Target, an N-acetyltransferase of the GNAT superfamily from Microbacteriaceae: MDAETGAMYAVFTNGRTPEQRAAIDDALSVDPAEITDTLLALEDGVAAGTASLRPFGDELEVKKVFVAVPFRGQGLSRRIMLELEGIARVRGVASLVLQTGPLQVPAIRLYESLGYVRIEPYGKYGVIEDTLCFRKVLD

Starting design, a 69-residue minibinder: MLRIKRFIGEGRAQDVADVINLFLQKNEKVFITEKDVEKLVKYFEEHKKEYKNMSFDEFMEILLKLVSQ

The predicted pose of the binder on its target:
Amino acid sequence: MDAETGAMYAVFTNGRTPEQRAAIDDALSVDPAEITDTLLALEDGVAAGTASLRPFGDELEVKKVFVAVPFRGQGLSRRIMLELEGIARVRGVASLVLQTGPLQVPAIRLYESLGYVRIEPYGKYGVIEDTLCFRKVLD
Amino acid sequence: MLRIKRFIGEGRAQDVADVINLFLQKNEKVFITEKDVEKLVKYFEEHKKEYKNMSFDEFMEILLKLVSQ
């Protein structure tokens, strides 16, 4: 409870109207029915990380990337992202897209190291000031 | 040793995503196993509509009961 509440209010701190906050919440929401794949990373049998895929036009969007704090710093996010790329290639999808916040420096560095490039905000993300969107074209 | 397990299909992939993200993002003090995840997913597949808007505390109470069995 407290972490979820704190994360929401951290997004809403300073300078945003109720209307802006509602638009951001809508843009960040994920309709659960859209998710087609979820990965669970297990370190020695313990749930350590996750990520999901949902369709975005002819592309796939990577959502819900998370590695639990005790398992960070071990390359798990990279392994998860590479697995998602493999799934996308088997499906014949041309590219992967994702959105992240500007303060997510380790995630940004990871995406860039994997060959993702910055793009303009897509879908509903244009309402989020300073959001970062990325695309990787799959060969 | 790292393993990556994939859950496919609407309903199932969705339930797994909700369970994992709720637990892993909000509770850094309790570890759960693959078996625990499977029990939770099965439980929510059988009770999906009844628990759609479940609070974190309610979720943890169910989790603790299921993993203690």

The site centres on a target strand running from Thr36 to Glu43. The binder's first strand pairs with it through backbone hydrogen bonds and reaches toward a helix bearing target Arg79, Glu83 and Ile87. The binder's first helix covers the sheet's other face, around target Thr38, Leu40, Thr50 and Phe66. All structures and effects on binding described here are computed, not measured.

## Mutant 1: Leu22 to Phe

Binder Leu22, in the first helix, has no lasting contact with the target. With Phe in its place, the mutant is predicted to bind better and becomes the working design. The ring makes no lasting contact either, so the interface offers no explanation.

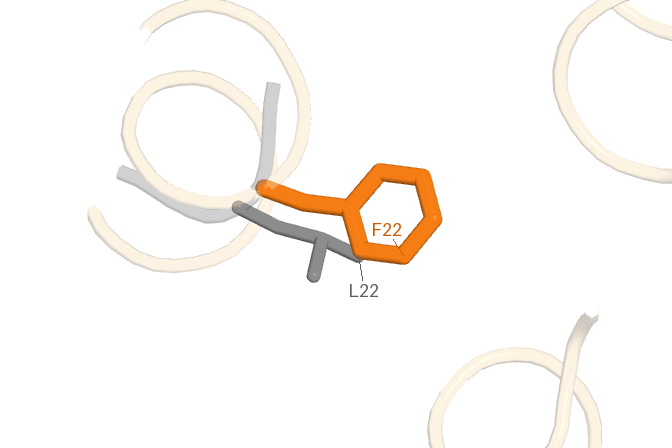
Leu22 to Phe, with the old side chain gray and the new orange; target residues, blue in close-ups, are too distant to appear. Throughout, dashed lines are the polar contacts of just the one model drawn; the text counts only contacts that most of the models share.

## Mutant 2: Gly11 to Asp, Gln14 to Ala, Ile20 to Pro

Binder Gly11 grazes target Pro32, Gln14 rests on target Pro32 and Ile35, and Ile20 covers target Leu40 and Thr50. Predicted affinity decreases sharply. Contacts with target Ile35 and Leu40 are lost at positions 14 and 20. Proline lacks an amide hydrogen and probably disturbs the helix, although its effect is not isolated.

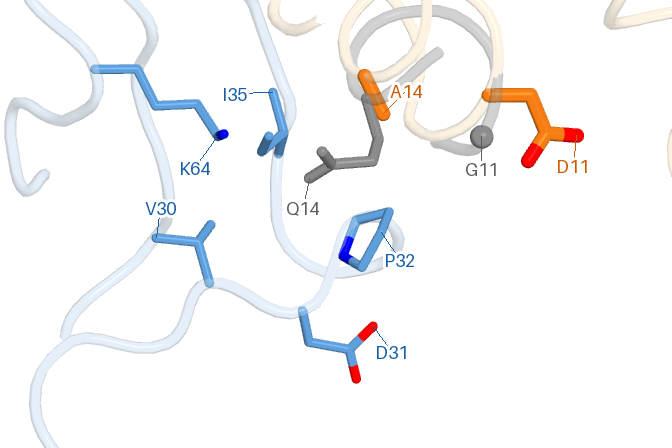
Gln14 to Ala and Gly11 to Asp, near target Pro32 and Ile35.

## Mutant 3: Phe31 to Lys

Phe31, in a binder loop, lies against target Val46, Pro70 and Phe71. The replacement is predicted to be neutral and is not kept. Lys only brushes target Val46, suggesting that this hydrophobic patch contributes little.

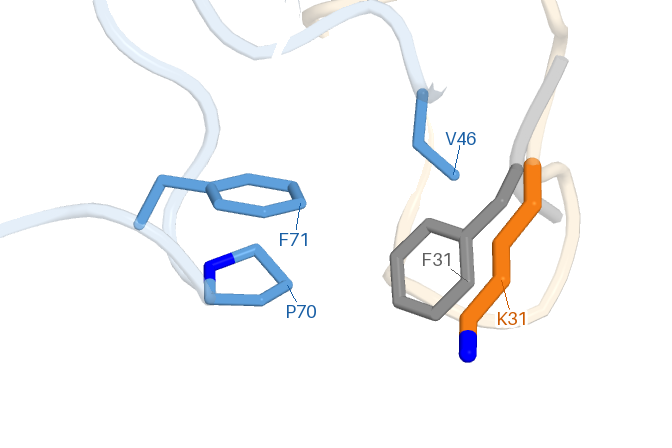
Phe31 to Lys, beside target Val46, Pro70 and Phe71.

## Mutant 4: Ala17 to Ser

Binder Ala17 sits against target Thr38 and Lys64. Ser is expected to hurt binding. It gains a hydrogen bond to target Ser52 but loses the Lys64 contact. The new bond may not repay the lost packing and the cost of removing water from a hydroxyl.

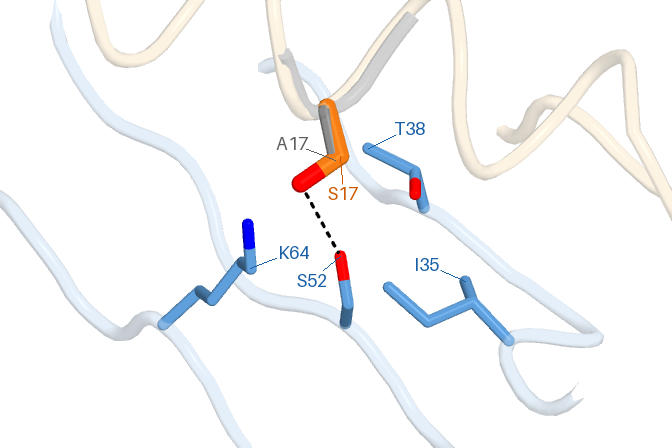
Ala17 to Ser, among target Thr38, Ser52 and Lys64.

## Mutant 5: Lys5 to Gln, Arg6 to Phe, Ala13 to Asp, Gln14 to Ser

Binder Lys5 pairs with the backbone of target Leu40. Arg6 forms a salt bridge with target Asp37 and lies across target Leu39 and Ile87. Ala13 nestles against target residues 35 to 38, while Gln14 meets target Pro32 and Ile35.

This mutant is predicted to bind far worse. The salt bridge disappears, Asp13 holds no contact, and the helix loses packing further along. A carboxylate probably fits poorly in the tight space near target Asp37, but the replacements may share responsibility.

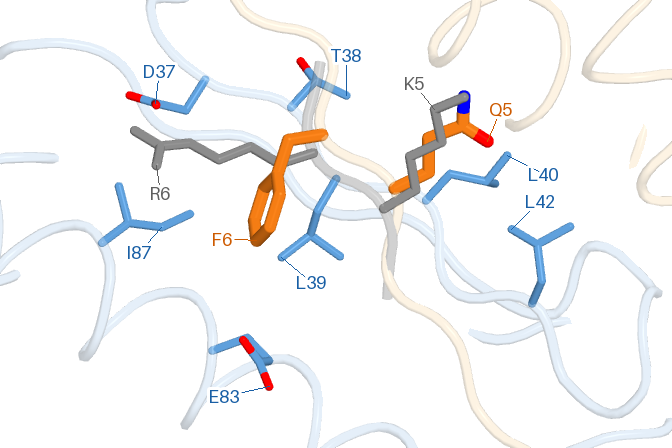
Arg6 to Phe and Lys5 to Gln, near target Asp37, Leu39, Leu40 and Ile87.

## Mutant 6: Met1 to Ser, Leu2 to Val, Ile8 to Glu, Val16 to Ala

Binder Met1 hydrogen-bonds to target Asp44, and Leu2 touches target Leu76 and Arg79. Ile8 skims target Thr36 and Asp37, and Val16 meets target Thr38.

Together the replacements are predicted to be beneficial, and all four enter the working design. Ser1 and Ala16 keep their partners, Val2 retains only target Leu76, and Glu8 brings a like charge near target Asp37. These contacts do not account for the gain.

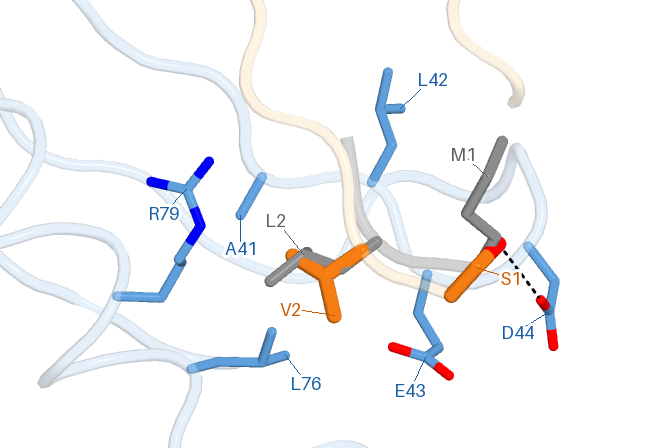
Leu2 to Val and Met1 to Ser, near target Asp44, Leu76 and Arg79.

## Mutant 7: Arg3 to Met, Ile4 to Tyr, Arg6 to Leu

Binder Arg3 pairs with the backbone of target Leu42, Ile4 fits among target Leu39, Ala41, Arg79 and Glu83, and Arg6 bridges to target Asp37. The combination is predicted to be severely deleterious, and the binder can no longer be placed reliably. Crowding by Tyr4 and loss of the salt bridge are plausible causes.

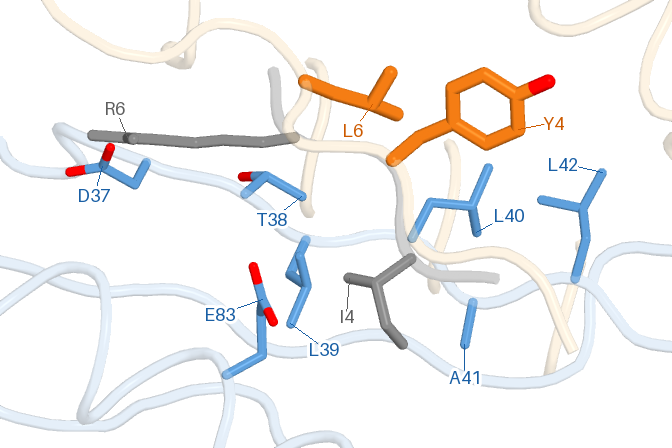
Ile4 to Tyr and Arg6 to Leu, with target Asp37, Leu39, Ala41 and Glu83.

## Mutant 8: Ala17 to Ser, beside Ala16

In the present working design, Ala17 rests only on target Thr38. This time Ser is predicted to be harmless, though it is not adopted. It preserves that contact and has no packing against target Lys64 to lose, which may explain the difference from mutant 4.

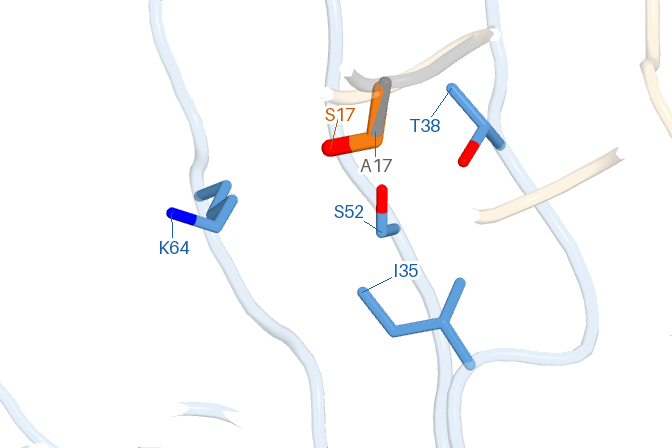
Ala17 to Ser, with target Thr38, Ser52 and Lys64.

## Mutant 9: Leu66 to Val

Leu66, in the binder's third helix, has no stable target partner. Predicted affinity is essentially unchanged, and Leu stays. Val also finds no partner, as fits a position outside the interface.

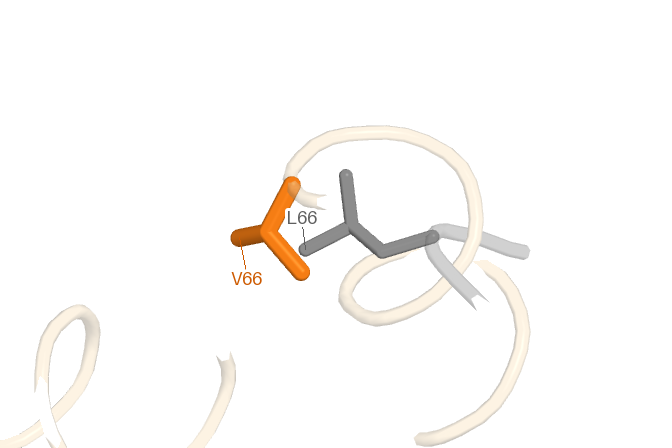
Leu66 to Val, with the old binder laid onto the new pose and no target residue in range.

## Mutant 10: Ile32 to Tyr

Binder Ile32 shares a backbone hydrogen bond with target Ala47. Tyr is expected neither to help nor to hurt, and is set aside. The bond persists, presumably because it depends little on the side chain.

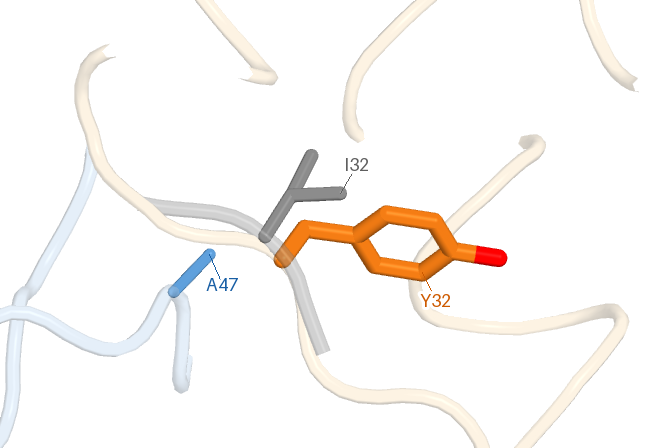
Ile32 to Tyr, beside target Ala47.

## Mutant 11: Phe31 to Tyr

Binder Phe31 now touches target Val46 and Pro70. The mutant is predicted to bind about equally well, so Phe remains. Tyr makes the same contacts, and its hydroxyl apparently adds nothing.

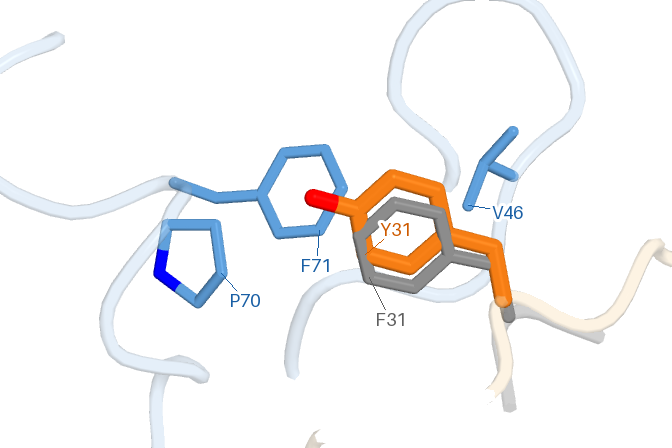
Phe31 to Tyr, near target Val46, Pro70 and Phe71.

## Mutant 12: Glu8 to Asp

Binder Glu8 lies close to target Asp37. Shortening it is predicted to be neutral, and Glu is retained. Asp leaves the two negative charges close together, so any repulsion probably persists.

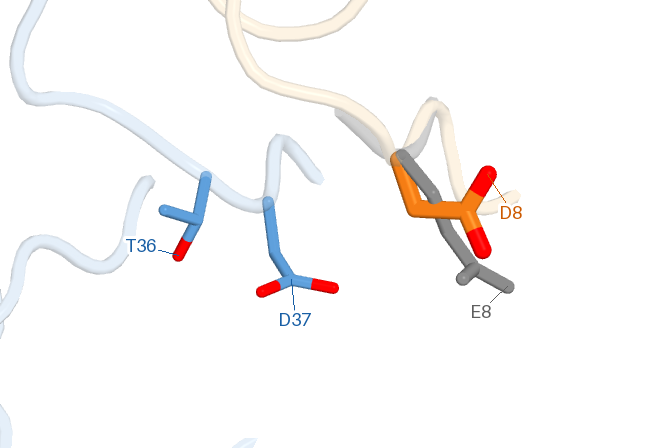
Glu8 to Asp, beside target Thr36 and Asp37.

## Mutant 13: Arg3 to Thr, Ile4 to Arg, Glu8 to Asn, Asn21 to Tyr

Binder Arg3 pairs with target Leu42, Ile4 sits between the target's strand and helix, and Glu8 neighbours target Asp37. Asn21 lightly touches target Thr50, Lys64 and Phe66.

Predicted affinity decreases greatly. Arg4 forms a salt bridge with target Glu83 but abandons target Leu39, Ala41 and Arg79. Tyr21 settles against target Lys64 and Phe66, while binder Ala13 loses its packing. The new interactions seem unable to offset the poorer fit.

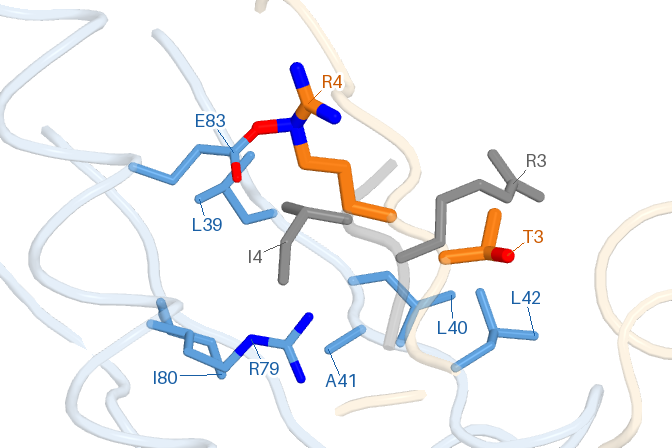
Ile4 to Arg and Arg3 to Thr, near target Leu39, Leu42 and Glu83.

## Mutant 14: Arg3 to Val, Ile4 to Lys, Arg6 to Tyr, Glu8 to Asn

Along the binder strand, Arg3 pairs with target Leu42, Ile4 and Arg6 share target Leu39, and Arg6 and Glu8 lie by target Asp37. The set is predicted to be harmful. Lys4 and Tyr6 both bond to target Glu83, but the Asp37 salt bridge is gone, as is packing against target Ala41 and Arg79. Again, polar gains appear not to cover the losses.

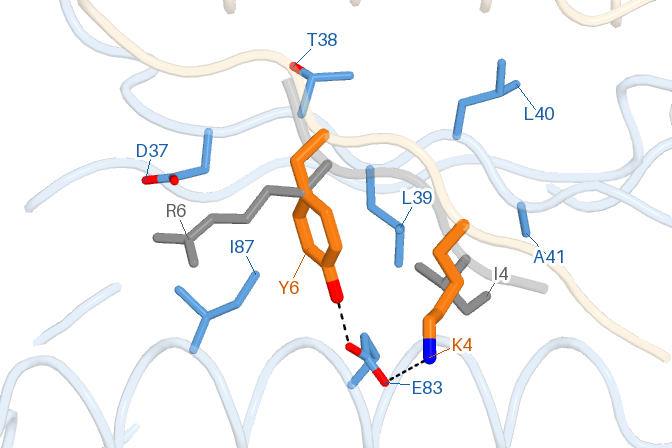
Arg6 to Tyr and Ile4 to Lys, near target Asp37, Leu39, Glu83 and Ile87.

## Mutant 15: Phe7 to Tyr

Binder Phe7 bonds to the backbone of target Thr38 and leans on target Leu40. Predicted affinity scarcely moves, and the working design stands. Tyr preserves both interactions, suggesting room for a hydroxyl but no need for one.

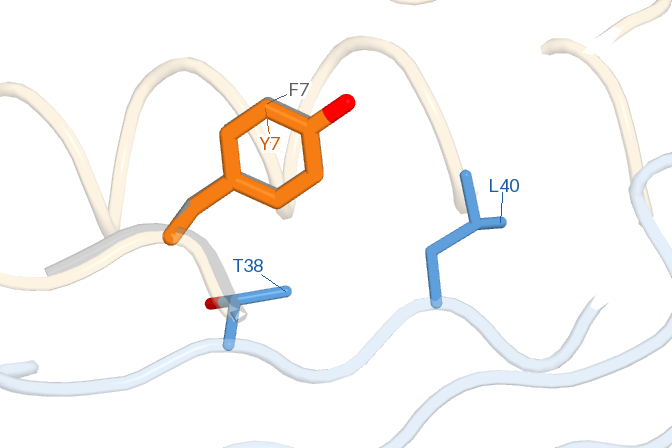
Phe7 to Tyr, beside target Thr38 and Leu40.

## Mutant 16: Arg3 to Ile, Arg6 to Glu, Ala16 to Arg, Val37 to Glu

These binder residues contact target Leu42, Asp37, Thr38 and Leu40, respectively. The mutant is predicted to bind much worse, and no dependable bound arrangement emerges. Glu6 could repel target Asp37, while Arg16 and Glu37 would put charges where nonpolar side chains had packed.

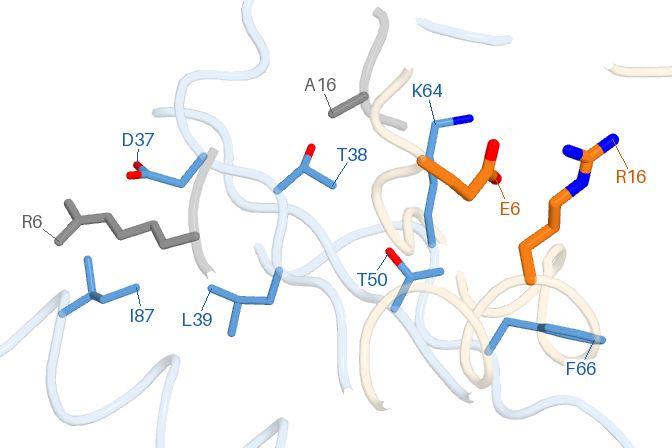
Arg6 to Glu and Ala16 to Arg, laid onto the earlier design's pose, near target Asp37, Thr38 and Leu39.

## Mutant 17: Arg6 to Thr, Glu8 to Leu, Glu10 to Lys, Gln25 to Met

Binder Arg6 bridges to target Asp37, with Glu8 nearby. Glu10 grazes target Ala33, Ile35 and Thr36, and Gln25 rests on target Phe66.

The replacements are expected to hurt binding. Leu8, Lys10 and Met25 contact target Asp37, Thr36 and Phe66, respectively, but Thr6 reaches only target Leu39. Losing the salt bridge and the contact with target Ile87 may outweigh the added packing.

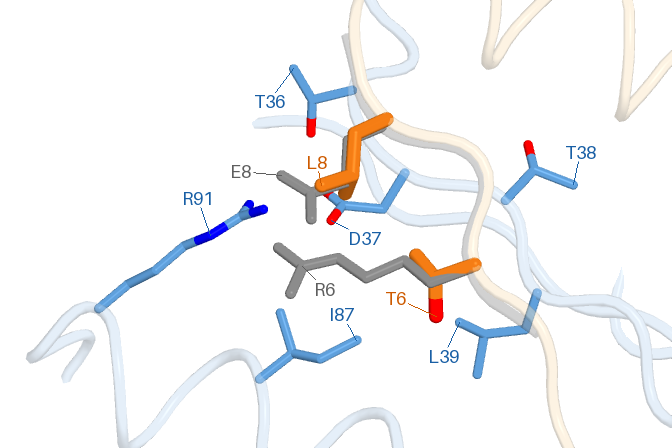
Arg6 to Thr and Glu8 to Leu, near target Asp37, Leu39 and Ile87.

## Mutant 18: Phe7 to Tyr, Phe31 to Lys, Phe56 to Asn

Binder Phe7 engages target Thr38 and Leu40, Phe31 touches target Val46 and Pro70, and Phe56, in the third helix, has no consistent target contact.

Predicted affinity increases, and all three replacements are kept. Tyr7 retains only the backbone bond, Lys31 meets target Val46, and Asn56 just reaches target Ala3. The first two were neutral singly, Lys31 in an earlier background. This points to Asn56 or a combined effect, although the contacts reveal no clear cause.

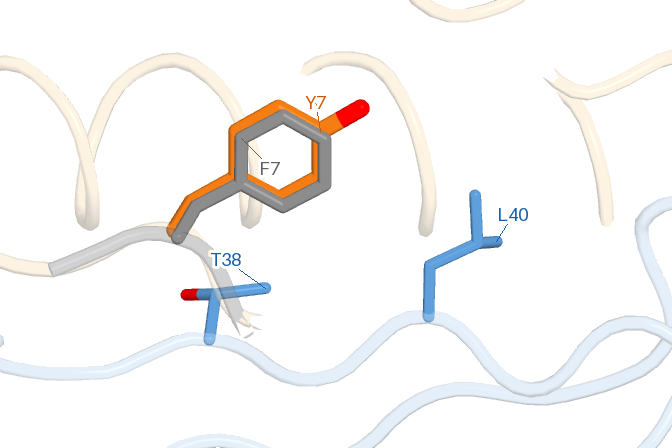
Phe7 to Tyr, with target Thr38 and Leu40.

## What the target favors

Mutant 18 is the best design overall and is predicted to bind far better than the start. It carries the new residues Ser1, Val2, Tyr7, Glu8, Ala16, Phe22, Lys31 and Asn56.

Its sequence: SVRIKRYEGEGRAQDAADVINFFLQKNEKVKITEKDVEKLVKYFEEHKKEYKNMSNDEFMEILLKLVSQ

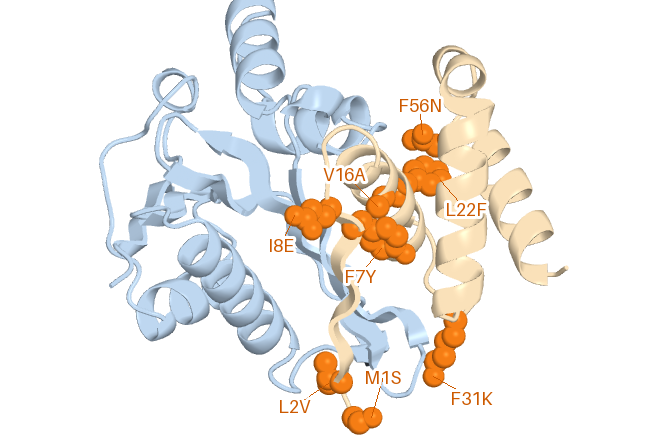
The final complex, with the target pale blue, the binder pale orange and side chains that differ from the start as orange spheres.

The predictions favor a binder whose backbone, at positions 1, 3, 5, 7 and 9, pairs along target residues 36 to 44. On that strand they favor an aliphatic Ile4 against target Leu39 and Ala41, and a long, positive Arg6 that both packs and reaches target Asp37. Every mutant altering either is predicted to bind worse, though neither is replaced alone.

In the first helix, the favored pattern has small residues at 13, 16 and 17 around target Thr38, followed by hydrophobic Ile20 and Leu24 over the sheet. Binder Val37 adds nonpolar packing against target Leu40. Binder positions 7, 31, 32 and 66 tolerate the replacements tried, and position 8 accepts either acid. Phe22 shows that a predicted gain can also arise without direct contact.

The predictions disfavor combinations that put a charged or aromatic residue at binder position 4, remove Arg6, introduce proline into the first helix, or place charges at the packed positions 13, 16 and 37. In these models, a new hydrogen bond or salt bridge is a poor trade when it costs existing packing.